Annotated walk-through: single-site changes in a minibinder against a DUF4325 protein

The target is a DUF4325 domain-containing protein from Pseudomonadota; DUF marks a domain of unknown function, and the sequence shown may be one domain of a longer protein.

Target sequence: MVVKVMDHVRTASSYEDGDVIFRLILPPVMEGQRVEVDFTGITSVPSAFVNAAFVRLLEQVSLERAREVLTFVQSTRQINELIRSRFEFVEQEKKRLAGV

The binder is a 94-residue minibinder, a small designed protein. Its starting version has no pose that the modelling settles on with confidence.

Starting binder sequence: MSRRRSRDEYEEMTVEELFEEIEDVKEKLKRVRSPELKLRAFEEAVEILEQAIKKLGSKNEELIDKYVVFRANPDEKSPEEKTREILRLLREAQ

The two are predicted to dock like this:
Amino acid sequence: MVVKVMDHVRTASSYEDGDVIFRLILPPVMEGQRVEVDFTGITSVPSAFVNAAFVRLLEQVSLERAREVLTFVQSTRQINELIRSRFEFVEQEKKRLAGV
Amino acid sequence: MSRRRSRDEYEEMTVEELFEEIEDVKEKLKRVRSPELKLRAFEEAVEILEQAIKKLGSKNEELIDKYVVFRANPDEKSPEEKTREILRLLREAQ
Repeated sequence: MVVKVMDHVRTASSYEDGDVIFRLILPPVMEGQRVEVDFTGITSVPSAFVNAAFVRLLEQVSLERAREVLTFVQSTRQINELIRSRFEFVEQEKKRLAGV
Repeated sequence: MSRRRSRDEYEEMTVEELFEEIEDVKEKLKRVRSPELKLRAFEEAVEILEQAIKKLGSKNEELIDKYVVFRANPDEKSPEEKTREILRLLREAQ
């Protein structure tokens, strides 16, 4: 499944924009289907977009599963680094609260 | 609540006692008027929730997942709305 971000939102600049993407990708991610997210035309995104679109998936699937099925394409270094940073934050916090 | 509780006092409470404490914080939030005091009350509610999560541990993995996602998203919701979400998370843990 391919989701081109700019086909669904104008700017990818808010939590609400991220929620649109989240609603599209959640069902296939939960089913273990591969999802390609295409950032063509987008140079950067704020953390609110990443949290709304991608971090919320981790309420439903493990980080390992999310990394297995999600592919980010045409993404800038800023976008890639922000997504990685937010996923790492979630992983670190889960470990801290679970006592591992 | 006549005084502010410390983090050490929350560590000694049971999950049921922590649930009662966050209800007290909710009532405090209704009384306070300044944004600074509302933020402090919200921060107290977060501390209580984290202690409850630690005591529930692996038995409530869904609560941990929801809380961490909540922490990851410091969105534009008011302290009152955020505290209401914290109370919902605690109720789901019971």

The site discussed here lies almost wholly on target helices. It mixes greasy residues (Val55, Leu58, Phe89, Val90, Leu97, Ala98) with acids (Glu16, Glu59, Glu93), bases (Arg56, Arg86, Lys94, Arg96) and polar or small ones (Tyr15, Ser47, Ala48, Asn51), plus Gly99 in a loop. A partner must therefore match both grease and charge. Every structure and every binding result below comes from computation; none was measured in a laboratory. Each mutant is compared with the incumbent, the best design so far.

1. Following aspartate 75 to glutamate, the target is predicted to be bound better than by the starting design. Position 75 sits in a binder loop. The substitution keeps the negative charge and lengthens the side chain by one carbon. The start offers no reliable pose for comparison, and in the mutant Glu75 makes no steady contact with the target, so the contacts do not explain the gain. Glu75 is carried forward in the new incumbent.

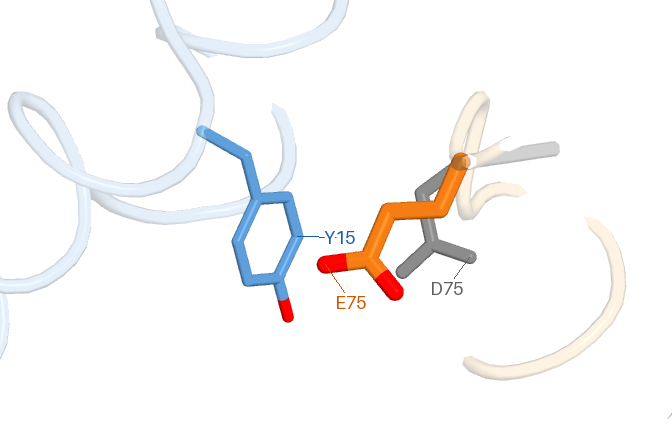
Aspartate 75 to glutamate near target Tyr15, with the old side chain in gray, the new one in orange and the target residue in blue. The close-ups each come from a single predicted structure, whose polar contacts are dashed; the description keeps to bonds found in a majority of the models.

2. Following glutamate 50 to serine together with isoleucine 64 to phenylalanine, the binder–target complex shows impaired predicted binding. In the incumbent, Glu50 on helix 3 forms a salt bridge with target Arg96 and rests against Leu97, while Ile64 on helix 4 lies against Lys94, Leu97 and Ala98. The mutant has no trustworthy pose. Serine has no charge with which to pair with Arg96, which may contribute, but the two substitutions are not separated. The incumbent stays.

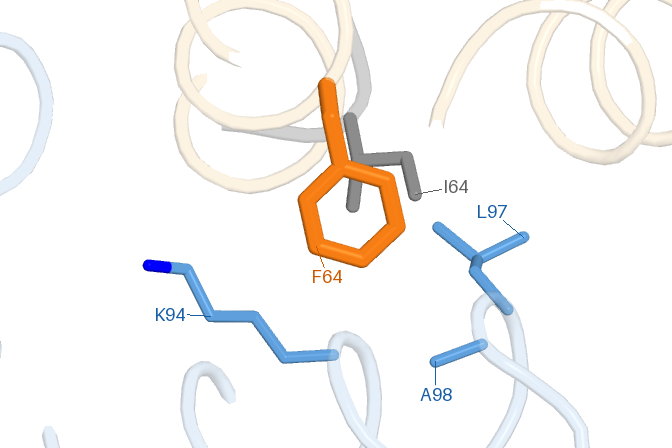
Isoleucine 64 to phenylalanine, with target Lys94, Leu97 and Ala98.

3. Against the target, the mutant with arginine 71 to leucine and alanine 72 to lysine is predicted to perform far worse than the incumbent. Both positions are on helix 4. Arg71 sits near target Arg96, a like-charge clash that leucine would remove. Ala72 bonds through its backbone to Asn51 and Arg86 and nestles against Phe89. No confident pose survives. A long, charged lysine is probably a poor replacement for a small residue beside Phe89, though the pair cannot be untangled. Neither substitution is kept.

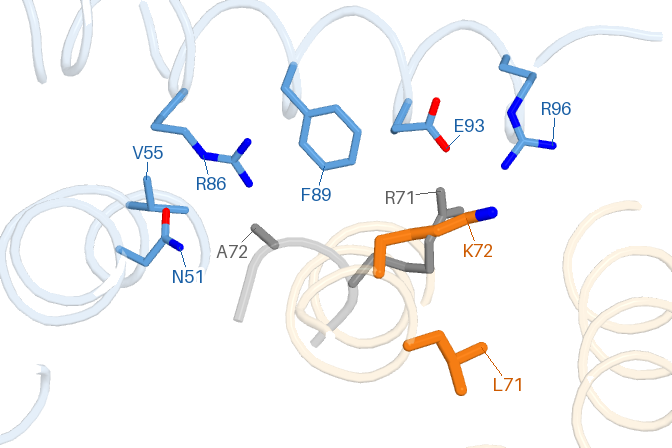
Arginine 71 to leucine and alanine 72 to lysine, laid onto the earlier design's pose, with target Asn51, Val55, Arg86, Phe89, Glu93 and Arg96.

4. With aspartate 65 to alanine applied, binding to the target is presumably greatly enhanced. Asp65, on helix 4, forms a salt bridge with target Lys94, and the substitution gives that up. Ala65 instead sits against target Glu59. Elsewhere, the binder's Lys59 gains side-chain hydrogen bonds to the backbone of Leu97 and Ala98 and packs against Ala98, while Glu50 loses its packing on Leu97. An uncharged residue may simply suit the neighborhood of acidic Glu59 better than another acid. Ala65 joins the incumbent.

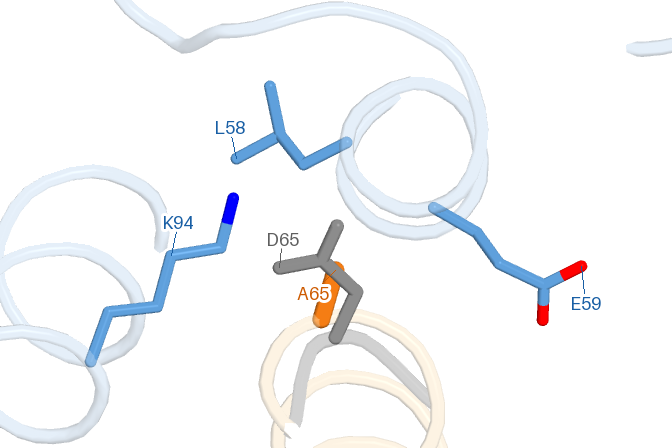
Aspartate 65 to alanine, with target Leu58, Glu59 and Lys94.

5. Against the incumbent, glutamate 50 to aspartate with arginine 71 to lysine is predicted to leave the binder a better binder. Asp50 keeps the salt bridge to target Arg96 but now also lies near acidic Glu93. Lys71 keeps its predecessor's salt bridge to Glu93 and its uneasy closeness to Arg96, and adds packing on Phe89 and Glu93. The binder's Lys59 loses its bond to Leu97, and Glu85 is no longer close to target Glu59. Both substitutions conserve charge, which plausibly lets the main pairings persist; which one brings the gain is unknown. Both are carried forward.

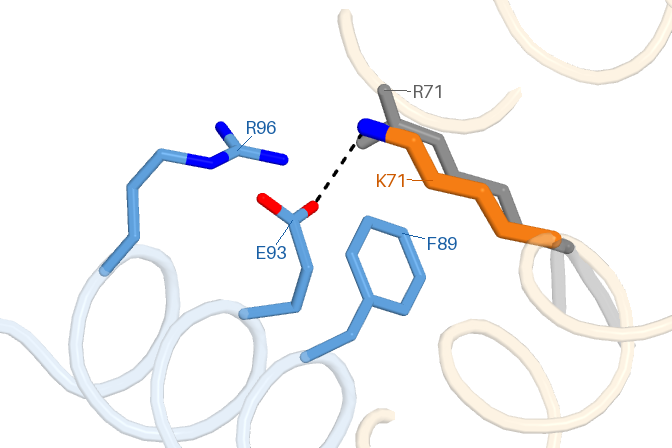
Arginine 71 to lysine, with target Phe89, Glu93 and Arg96.

6. Following asparagine 73 to aspartate, the target is predicted to be bound far worse than by the incumbent. Asn73, in the loop after helix 4, hydrogen-bonds to target Tyr15 and packs on Asn51. Asp73 still packs on both but loses the hydrogen bond. The binder's Lys59 also lets go of Ala98, and Lys66 loses its packing on target Glu59; new packing of Ile53 on Leu97 and Glu76 on Ala48 does not make up for this. The added negative charge probably suits this spot less well than a neutral amide. Asn73 stays.

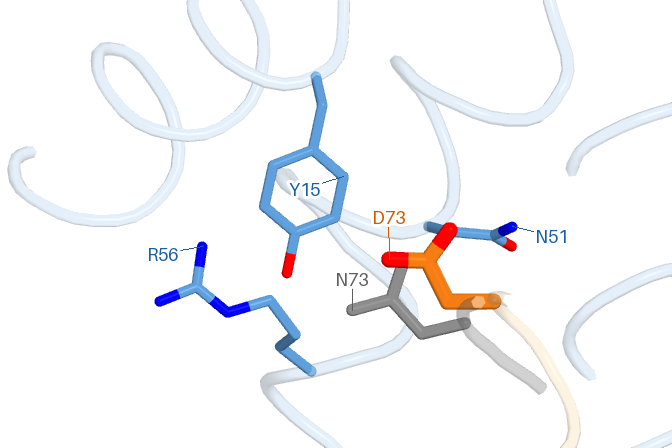
Asparagine 73 to aspartate, with target Tyr15, Asn51 and Arg56.

7. Following alanine 72 to methionine, the binder–target complex shows severely impaired predicted binding. Met72 touches more of the target than Ala72 does: Asn51, Val55, Arg86, Phe89 and Val90. Yet its backbone bond to Arg86 disappears, as do the binder's Lys59 contacts with Ala98 and the Lys66 salt bridge to target Glu59. Pro74 gains packing on Tyr15. The likely lesson is one of size: a bulky side chain here may disturb the fit even when it is greasy. Ala72 is retained.

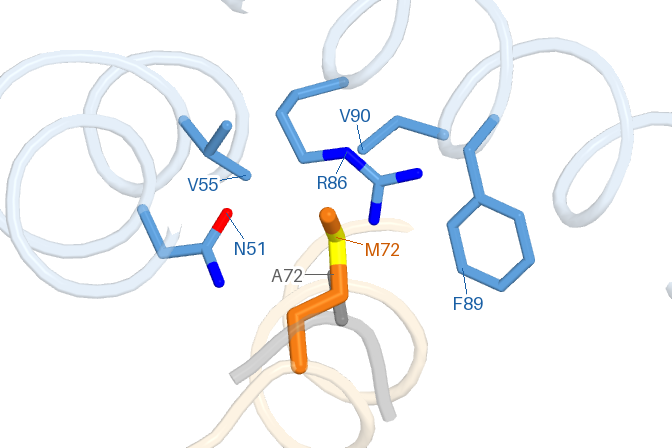
Alanine 72 to methionine, with target Asn51, Val55, Arg86, Phe89 and Val90.

8. Against the target, the lysine 54 to isoleucine mutant is predicted to perform on par with the incumbent. Lys54, on helix 3, packs on target Leu97 but sits near Arg96, which carries the same charge. Ile54 makes only light contact with either. Relief from the like charge may offset the weaker packing. With no predicted advantage, the substitution is not adopted.

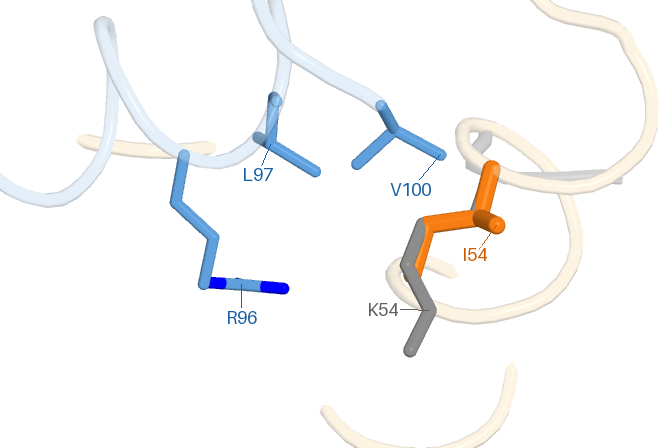
Lysine 54 to isoleucine, with target Arg96, Leu97 and Val100.

9. With serine 58 to glycine and asparagine 73 to aspartate applied together, binding to the target is presumably much reduced. Ser58, in the loop before helix 4, has no steady contact, and Gly58 only grazes Leu97 and Ala98. Asp73 now hydrogen-bonds to Asn51 and packs on it, but the bond to Tyr15 is gone. So are the binder's Lys59 contacts with Ala98 and the Lys66 salt bridge, while Ile53 gains packing on Leu97. Asp73 alone already gives a large predicted loss, so glycine's own effect stays hidden. The incumbent is unchanged.

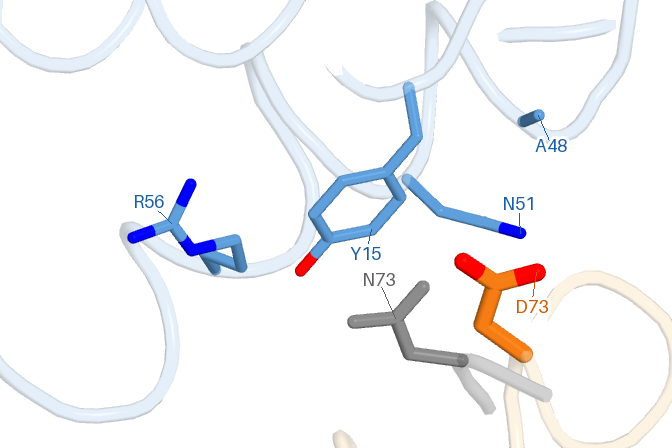
Asparagine 73 to aspartate, with target Tyr15, Ala48, Asn51 and Arg56.

10. Against the incumbent, aspartate 8 to glutamate with asparagine 73 to aspartate is predicted to leave the binder a far poorer binder. Position 8, on helix 1, has no steady target contact before or after. Asp73 makes only slight contact with Tyr15 and Asn51, again without the Tyr15 hydrogen bond. Binder Arg7 drifts near target Arg96, and the Lys59 and Lys66 contacts vanish as in the previous mutant, with Ile53 again packing on Leu97. The result matches that of Asp73 alone, so that substitution may well dominate. Neither is kept.

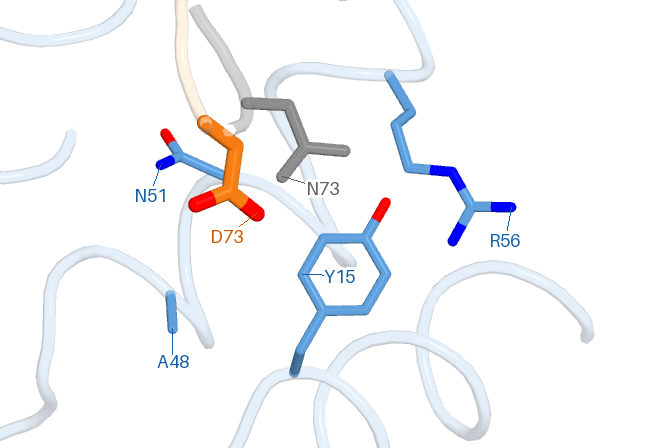
Asparagine 73 to aspartate, with target Tyr15, Ala48, Asn51 and Arg56.

11. Following tyrosine 67 to tryptophan with glutamate 75 to arginine, the target is predicted to be bound far worse than by the incumbent. Tyr67, on helix 4, packs on Leu97; Trp67 merely brushes it. Glu75 now packs on Ala48, whereas Arg75 makes slight contact with Tyr15. The binder's Lys59 loses Ala98 and Lys66 loses its salt bridge, against a gain of Ile53 packing on Leu97. Tryptophan's extra bulk may fit poorly, but the charge reversal at 75 is an equally open explanation. Both originals remain.

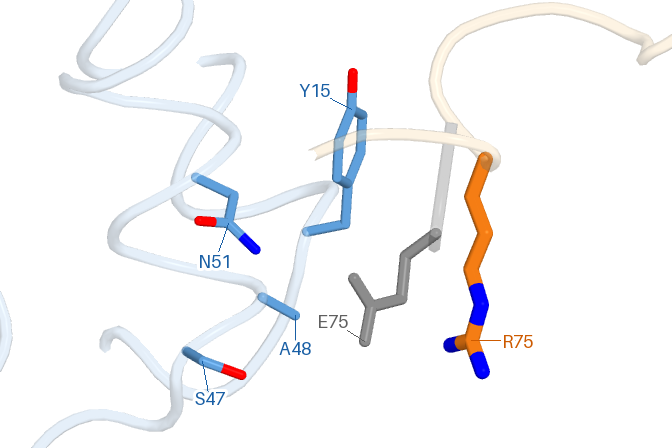
Glutamate 75 to arginine, with target Tyr15, Ser47, Ala48 and Asn51.

12. Following valine 68 to alanine, the binder–target complex shows essentially unchanged predicted binding. Val68, on helix 4, packs on Val90, Glu93 and Lys94. Ala68 keeps only faint contact with the three, while Ile53 gains packing on Leu97. That gain may compensate for the smaller side chain. Val68 stays in the incumbent.

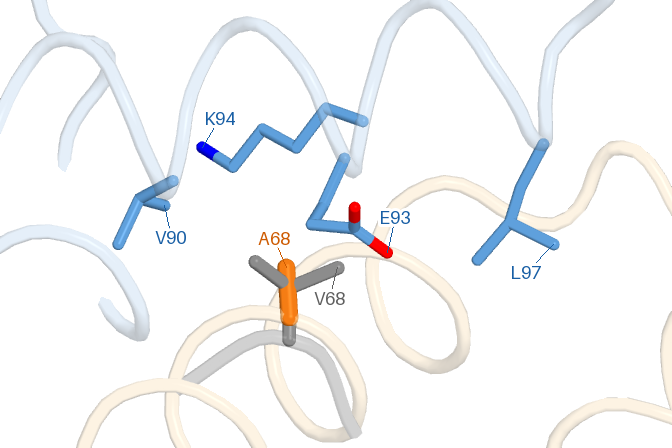
Valine 68 to alanine, with target Val90, Glu93, Lys94 and Leu97.

13. Against the target, the glutamate 75 to phenylalanine mutant is predicted to perform worse than the incumbent. Glu75's packing on Ala48 gives way to a light touch on Tyr15. Asn73 now packs on Tyr15 and Glu76 hydrogen-bonds to it, but Lys71 loses packing on Glu93, and Ala72 loses its backbone bond to Arg86. A large aromatic group seems not to settle here, despite having an aromatic neighbor. Glu75 is kept.

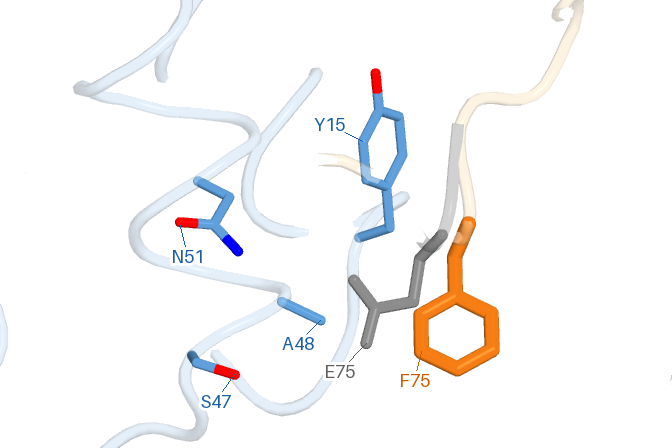
Glutamate 75 to phenylalanine, with target Tyr15, Ser47, Ala48 and Asn51.

14. With isoleucine 53 to tryptophan and valine 69 to isoleucine applied, binding to the target is presumably much reduced. On helix 3, Trp53 touches Leu97 as lightly as Ile53 does. On helix 4, Val69 packs on Arg56, Leu58 and target Glu59; Ile69 adds Val55 and Val90. New links form from Glu76 to Tyr15 and from Lys77 to target Asp19, but Asp50 loses its salt bridge to Arg96. That lost charge pairing may matter more than the added packing, and neither substitution can be blamed alone. The incumbent stands.

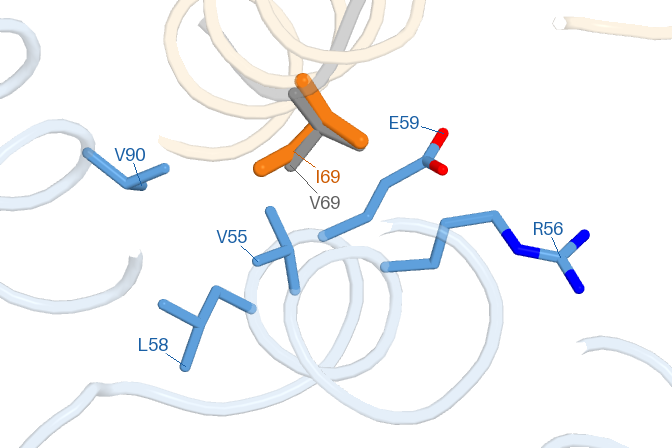
Valine 69 to isoleucine, with target Val55, Arg56, Leu58, Glu59 and Val90.

15. Against the incumbent, tyrosine 67 to phenylalanine is predicted to leave the binder an essentially unchanged binder. Both side chains pack on Leu97. The only chemical difference is the hydroxyl group, which therefore appears dispensable. Tyr67 remains by default.

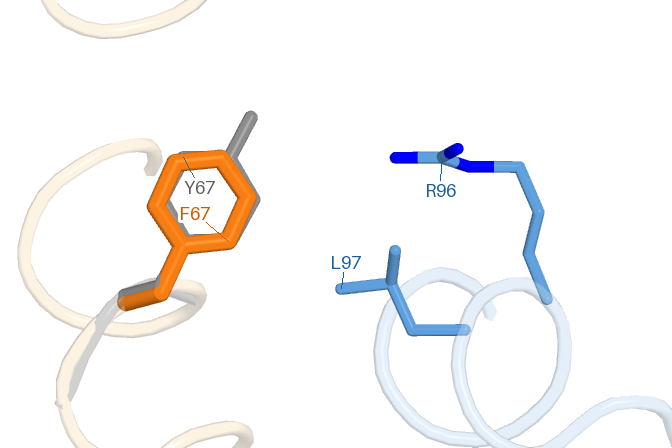
Tyrosine 67 to phenylalanine, with target Arg96 and Leu97.

16. Following isoleucine 53 to valine, the target is predicted to be bound about as well as by the incumbent. Val53 packs on Leu97 where Ile53 only skims it. In exchange, the binder's Lys59 loses packing on Ala98, Ile64 on Leu97 and Val68 on Lys94. These small shifts may cancel out. Ile53 is retained.

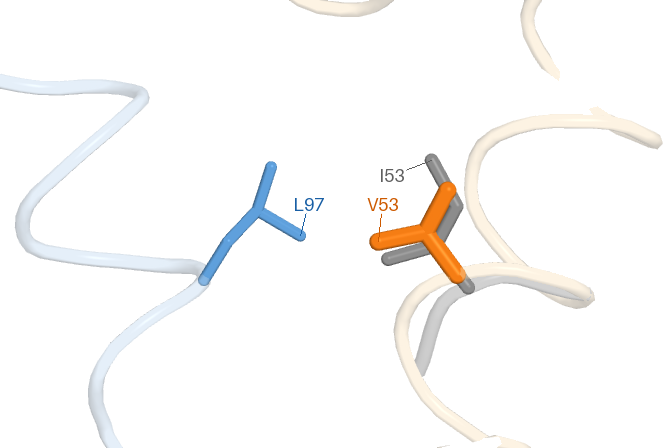
Isoleucine 53 to valine, with target Leu97.

17. Following glutamate 76 to tyrosine, the binder–target complex shows severely impaired predicted binding. Glu76, in the loop after helix 4, only lightly touches Tyr15, and Tyr76 has no steady contact at all. Asn73 gains packing on Tyr15, but the binder's Lys59 loses both its hydrogen bond to Ala98 and its packing there, and Lys71 comes off Phe89. Loss of the negative charge may be harmful, though Glu76's slight contact hardly accounts for so large a drop. Glu76 stays.

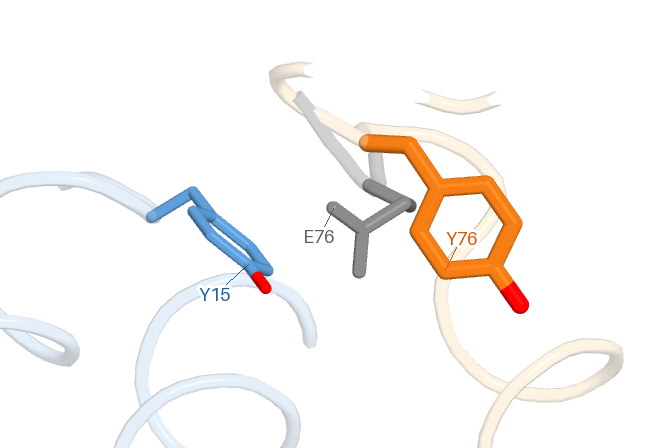
Glutamate 76 to tyrosine, with target Tyr15.

18. Against the target, the glutamate 76 to threonine mutant is predicted to perform far worse than the incumbent. Thr76 actually packs on Tyr15 and Ala48, and Ile53 gains Leu97. Even so, the binder's Lys59 again loses Ala98, and Lys66 loses its salt bridge to target Glu59. Like tyrosine, threonine lacks the acid's charge, which is a possible common cause. The substitution is not adopted.

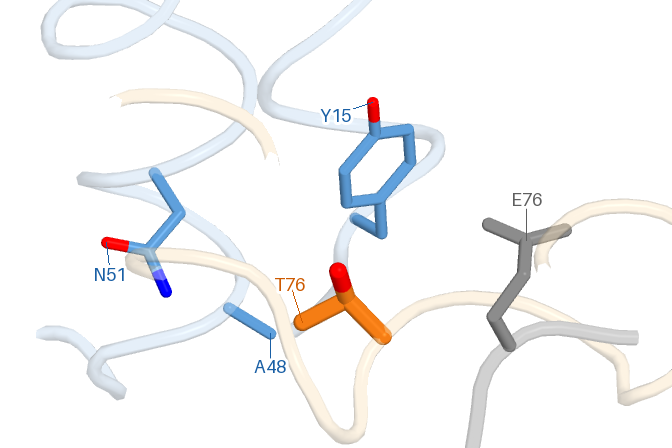
Glutamate 76 to threonine, with the old binder laid onto the new pose and target Tyr15, Ala48 and Asn51.

The best design overall is thus the mutant from paragraph 5. It carries Asp50, Ala65, Lys71 and Glu75, and its binding is predicted to be far better than the start's, with a confident modelled interface.

Final binder sequence: MSRRRSRDEYEEMTVEELFEEIEDVKEKLKRVRSPELKLRAFEEAVEILDQAIKKLGSKNEELIAKYVVFKANPEEKSPEEKTREILRLLREAQ

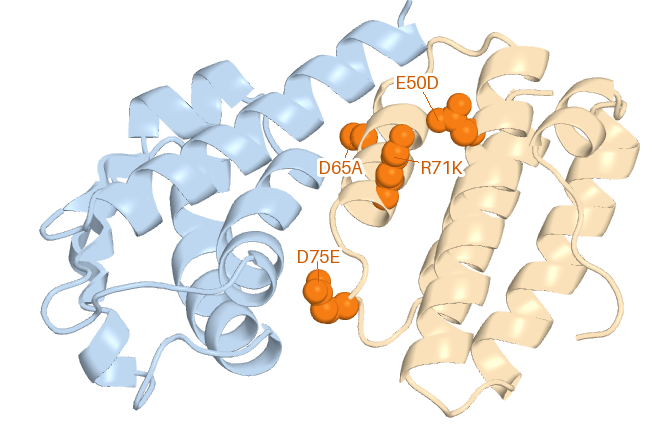
The whole final complex, with the target in pale blue, the binder in pale orange and the side chains that differ from the start as orange spheres.

What this target wants from a binder, as far as the predictions go, is a helix 4 that fits closely, flanked by well-placed charges. Position 72 favors small alanine: methionine fares far worse, and so does lysine, though that came with a second change. Position 65 favors alanine over aspartate. Positions 67 and 68 are more forgiving: phenylalanine replaces tyrosine and alanine replaces valine at little predicted cost.

Among the charges, an acid at 50 pairs with target Arg96, and a base at 71 pairs with Glu93. Lys66 pairs with target Glu59, as does Lys82, while Lys77 pairs with Glu16; none of these three lysines was varied. In the loop, the predictions favor neutral asparagine at 73, bonded to Tyr15, and glutamate at 75 and 76.

Avoid an acid at 73, bulk at 72, an aromatic at 75 and the loss of the acid at 76. Tryptophan at 53 or 67, phenylalanine at 64 and isoleucine at 69 remain unresolved, because each was tried only alongside another change. Watch the binder's Lys59 too: losing its hydrogen bond to Ala98 accompanies many of the large predicted losses, though it may be a symptom rather than a cause. Finally, more contact is not automatically better, as Met72 and Thr76 both show.